The target is an LXG domain-containing protein from Bacillus, possibly a single domain of it.

Target sequence: MKILDAPSLLSAVEQRSKVYQELRDEMQHVKKSIKKSVSGLGNEFTGKGADNIKAFYEDLALFTQTLILTLSICKKSVFRWGKKESLMMNR

Starting minibinder sequence: MERFMRRLLPKLKSLPAGIGNAVAANKKALREARKIESETDDPIEKILVRSFISRVENFLSNN

All structures and effects below are predictions from a structural model, plausible but untested by experiment.

The first mutant carries A22->S in helix 2 of the binder, where the alanine rests against the target's I53. The predicted effect is strongly negative, and the starting sequence remains the working design. The mutant cannot be placed reliably on the target, perhaps because a polar hydroxyl is costly to bury against isoleucine.

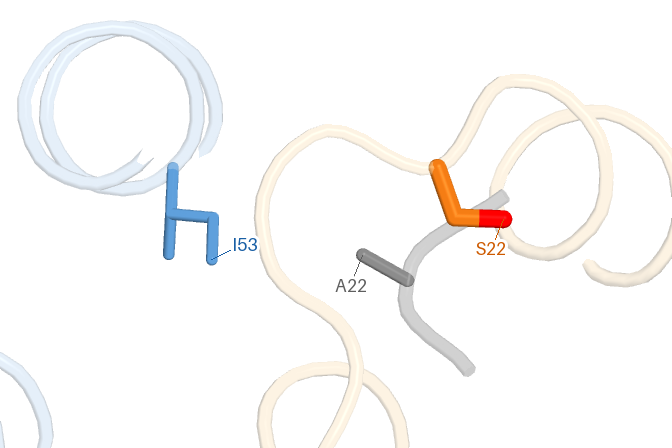
A22->S, with the old side chain in gray, the new one in orange and the target's I53 in blue. Throughout, dashed lines are the polar contacts of just the one model drawn; the discussion ignores those that don't recur across predictions.

R7->K changes a helix 1 residue that makes no lasting contact with the target. The predicted effect is positive, and K7 enters the working design. The lysine has no steady partner either, but binder P10 now meets target E26, and binder K13 gains a hydrogen bond to target H29 and a backbone one to I34. Any benefit therefore seems indirect.

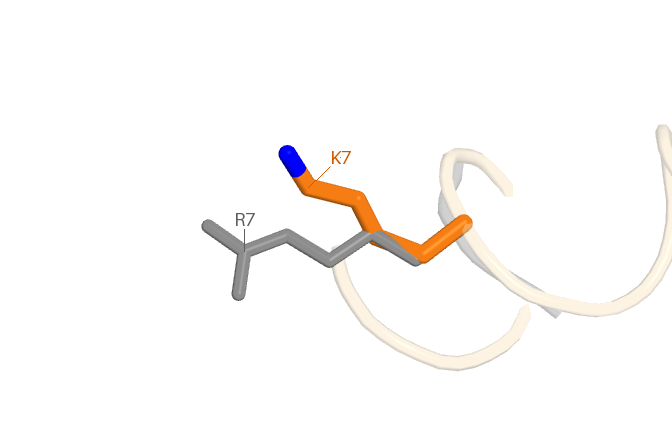
R7->K, with no target residue near enough to draw.

R6->A shortens the neighboring arginine, which forms a salt bridge with target E22 and leans on L23. The predicted effect is neutral, so R6 stays. Alanine only grazes L23, while binder L15 picks up target S37. The salt bridge appears dispensable, as ion pairs exposed to water often are.

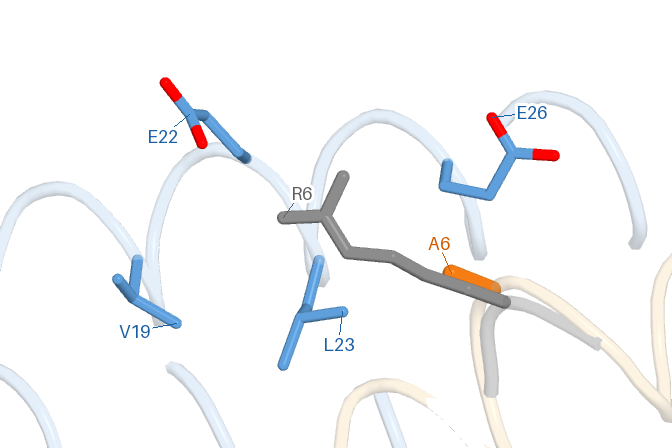
R6->A beside target V19, E22, L23 and E26.

At the binder's N-terminus, M1->F replaces a methionine lying against target Y20 and L71. This has a strongly negative predicted effect. No dependable binding arrangement emerges, which suggests that a rigid ring cannot fit where the flexible methionine does.

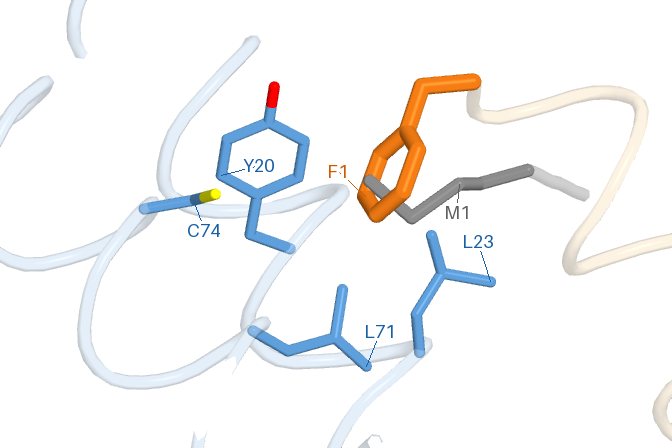
M1->F among target Y20, L23, L71 and C74.

L9->H alters a helix 1 leucine in contact with target M27. Here the predicted effect is negative. Histidine keeps M27, reaches target L60, F63 and L67, and hydrogen-bonds to T64, but binder P10 and K13 lose their links to target E26 and I34. Burying a polar ring among hydrophobic residues probably costs more than the added contacts repay.

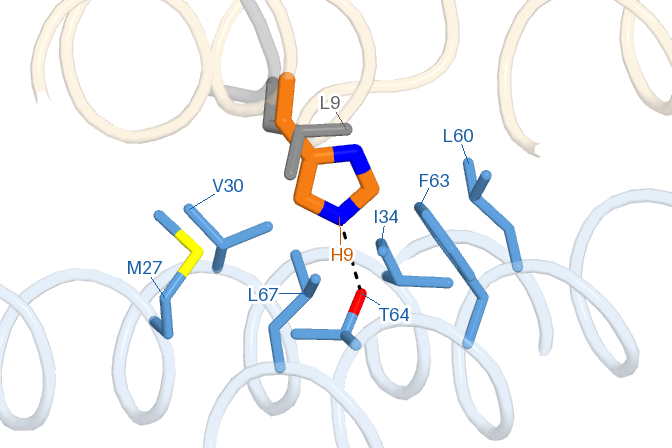
L9->H with target M27, L60, F63, T64 and L67.

Farther along helix 1, L15->H replaces a leucine nestled against target L41, I53 and Y57. The predicted effect is negative. Histidine trades these partners for target S37, and the same P10 and K13 contacts disappear from the binder. Lost hydrophobic packing is the likely cause.

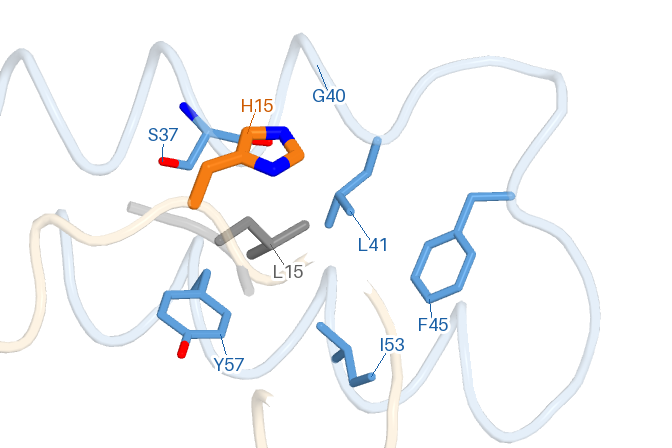
L15->H near target S37, L41, I53 and Y57.

L9->K returns to the binder leucine that touches target M27. The predicted effect is negative and large, and the complex has no reliable modelled structure. Together with the histidine result, this implies that the site favors a nonpolar side chain and tolerates a full charge especially poorly.

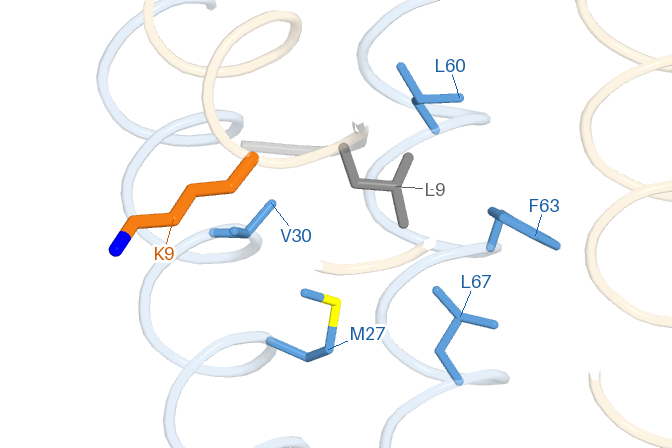
L9->K with target M27, V30, L60, F63 and L67.

A22->P revisits the helix 2 alanine beside target I53. Its predicted effect is positive, and the working design now carries R7->K/A22->P. Proline keeps the I53 contact while the binder shifts on the target. Binder M1 exchanges target L71 for C74, binder M5 exchanges target M27 for T70, and binder L8 takes over target F63 from binder F4. Unlike serine, proline is nonpolar, and its rigidity near the start of a helix may favor the new placement.

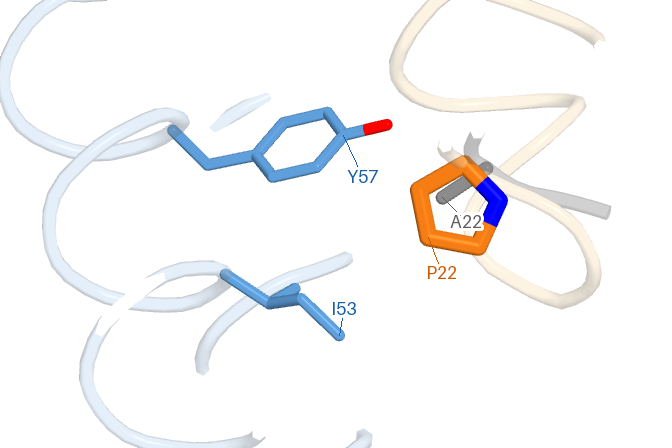
A22->P beside target I53 and Y57.

Near the end of helix 3, N62->S changes an asparagine that only brushes target N52. The predicted effect is negligible, and N62 is retained. Serine makes the same glancing contact, so this side chain probably contributes little.

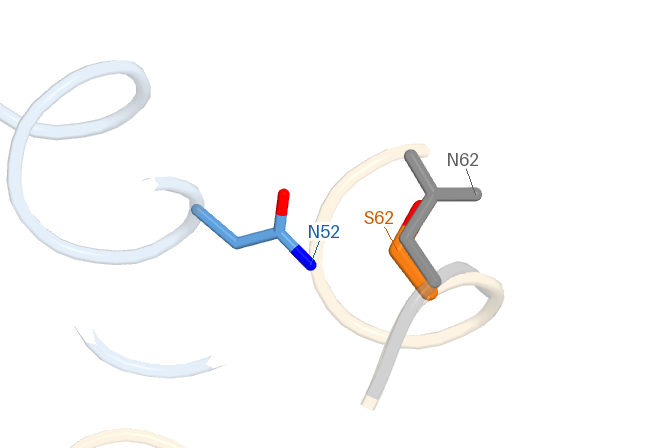
N62->S next to target N52.

M5->Y replaces a helix 1 methionine surrounded by target L23, L67, T70 and L71. The substitution has a negative predicted effect. Tyrosine keeps the leucines, adds target M27 and hydrogen-bonds to the backbone of L67, but loses T70. The stiff ring may fit this pocket less well than a pliable chain, despite the new bond.

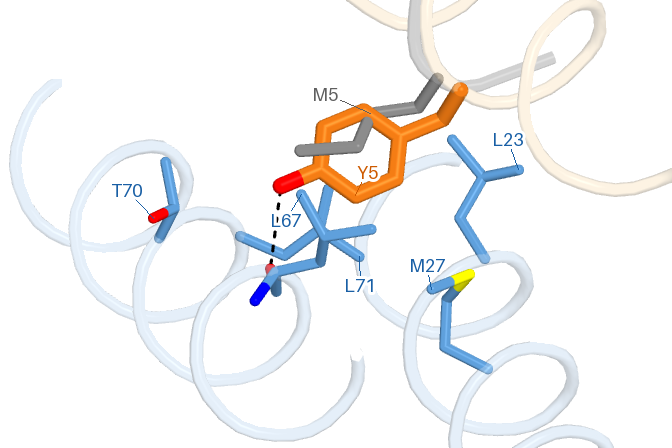
M5->Y among target L23, M27, L67, T70 and L71.

At the end of helix 1, P16->L replaces a proline that touches target I34 and Y57 and makes a backbone hydrogen bond to S37. The predicted effect is positive, and L16 joins the working design. Leucine lies against target S33 and I34, while binder L9 and I19 let go of target V30 and S37, respectively. Leucine may suit the helical backbone better or cover I34 more fully, though the contacts alone do not explain the gain.

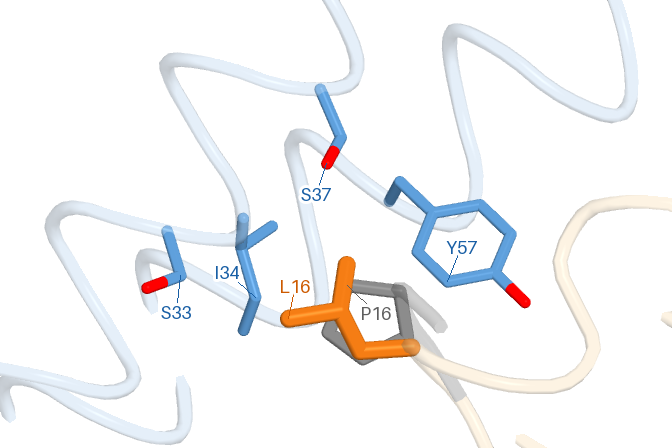
P16->L with target S33, I34, S37 and Y57.

In helix 3, F52->L changes a phenylalanine that sits against target L60 and F63. The predicted effect is about neutral, so F52 stays. Leucine holds only F63, while binder K13 gains a salt bridge to target E26 and binder R55 a hydrogen bond to the backbone of target D59. A smaller hydrophobic residue seems adequate, possibly helped by these polar contacts.

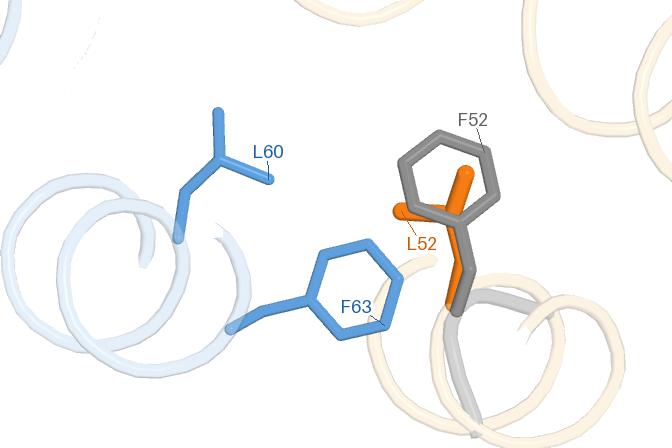
F52->L beside target L60 and F63.

S61->K alters a helix 3 serine with no persistent target partner. There is essentially no predicted effect, and the substitution is not kept. Lysine also stays clear of the target, presumably facing solvent.

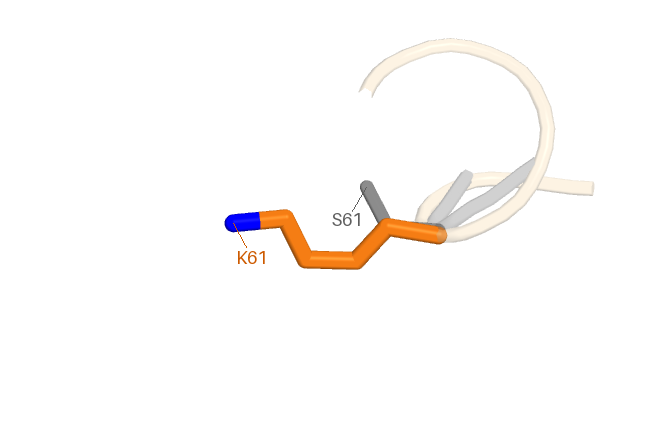
S61->K, with no target residue close enough to show.

L15->F enlarges the helix 1 leucine, which by now contacts target F56 and L60 and makes a backbone hydrogen bond to Y57. The predicted effect is negative. Phenylalanine preserves these interactions and also presses against Y57, and binder R55 bonds to the backbone of target D59. The contacts offer no clear explanation, but the ring may crowd a space better suited to leucine.

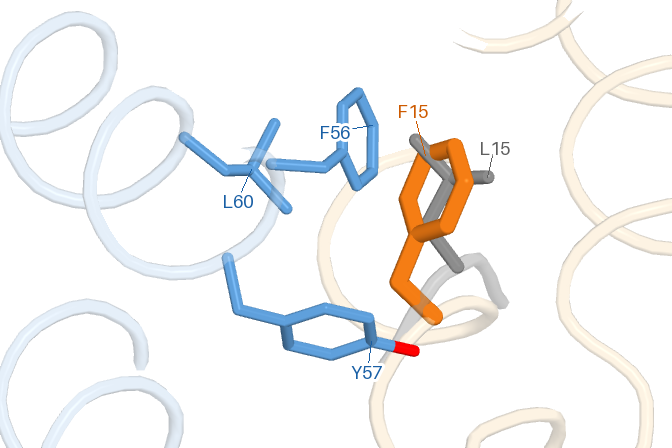
L15->F with target F56, Y57 and L60.

F52->W puts a larger ring in place of the helix 3 phenylalanine that meets target L60 and F63. A negative predicted effect follows. Tryptophan retains only F63, although binder K13 pairs with target E26 and binder L16 reaches target Y57. Since leucine here also loses L60 without penalty, the bulk of the indole is the likelier problem.

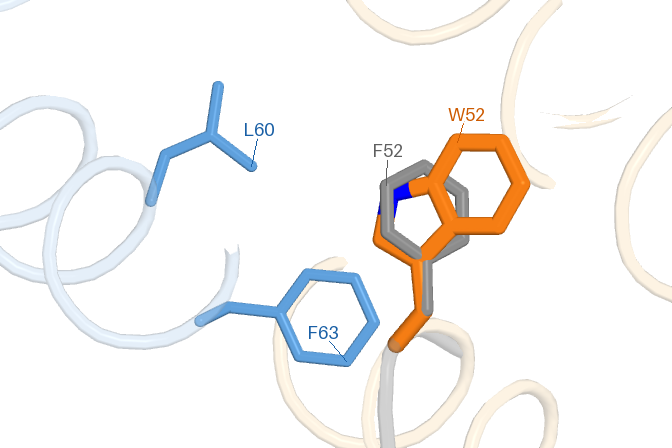
F52->W beside target L60 and F63.

L8->I swaps a helix 1 leucine, resting on target F63 and L67, for its isomer. The predicted effect is neutral, leaving the working design unchanged. Isoleucine merely skims L67, but new contacts from binder L12, R55 and N62 to target T64, D59 and N52, respectively, may compensate.

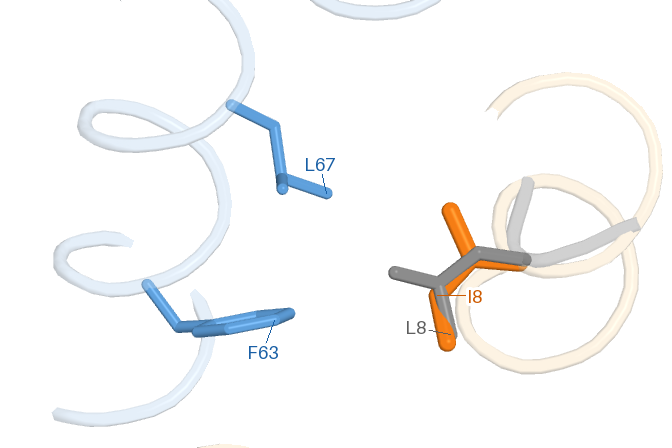
L8->I near target F63 and L67.

M5->I changes the helix 1 methionine held among target L23, L67, T70 and L71. The predicted effect is strongly negative. Isoleucine keeps L23 and L71 and adds M27, but loses L67 and T70, and binder M1 leaves target Y20. Binder K13 and L48 do gain target E26 and T70. As with tyrosine, the result suggests that this pocket needs methionine's long, unbranched shape.

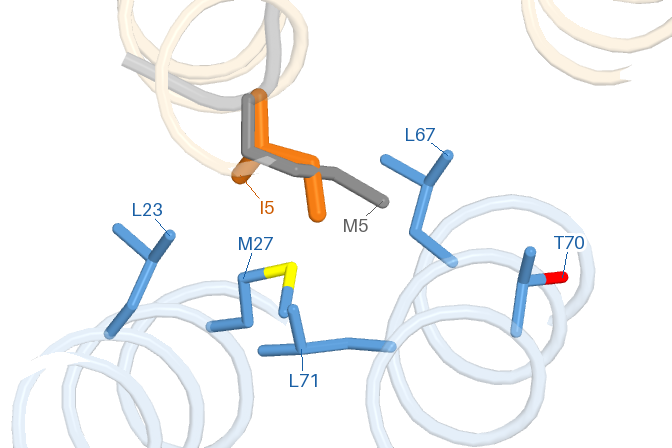
M5->I among target L23, M27, L67, T70 and L71.

The best design overall carries R7->K/P16->L/A22->P. Relative to the start, the combined predicted effect is strongly positive, and the interface is modelled with confidence.

Final sequence: MERFMRKLLPKLKSLLAGIGNPVAANKKALREARKIESETDDPIEKILVRSFISRVENFLSNN

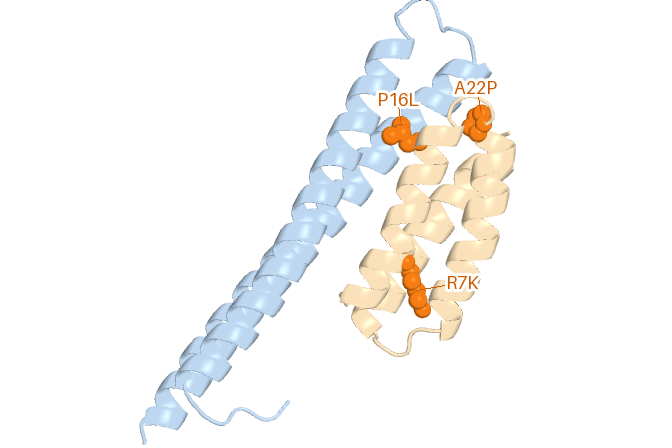
The final complex, with the target in pale blue, the binder in pale orange and the substituted side chains as orange spheres.

For this target, the predictions favor a mostly hydrophobic binding face with closely matched side chain shapes. Binder M1, M5, L8, L9 and L12 cover the target surface formed by Y20, L23, M27, F63, L67, T70 and L71. Binder L15, L16, I19 and P22 extend that face over target I34, L41, I53, F56, Y57 and L60. From helix 3, F52 meets target L60 and F63, F59 meets target I53 and F56, and R55 forms a salt bridge with target D59.

Among the binder residues compared, the predictions prefer flexible methionine at positions 1 and 5, leucine at 9, 15 and 16, proline at 22 and, apparently indirectly, lysine at 7. Position 52 accepts phenylalanine or leucine, and positions 6, 8, 61 and 62 tolerate the substitutions tried. The predictions disfavor polar or charged side chains at 9, 15 and 22, bulkier aromatic rings at 1, 5, 15 and 52, and beta branching at 5, even where such changes add new contacts.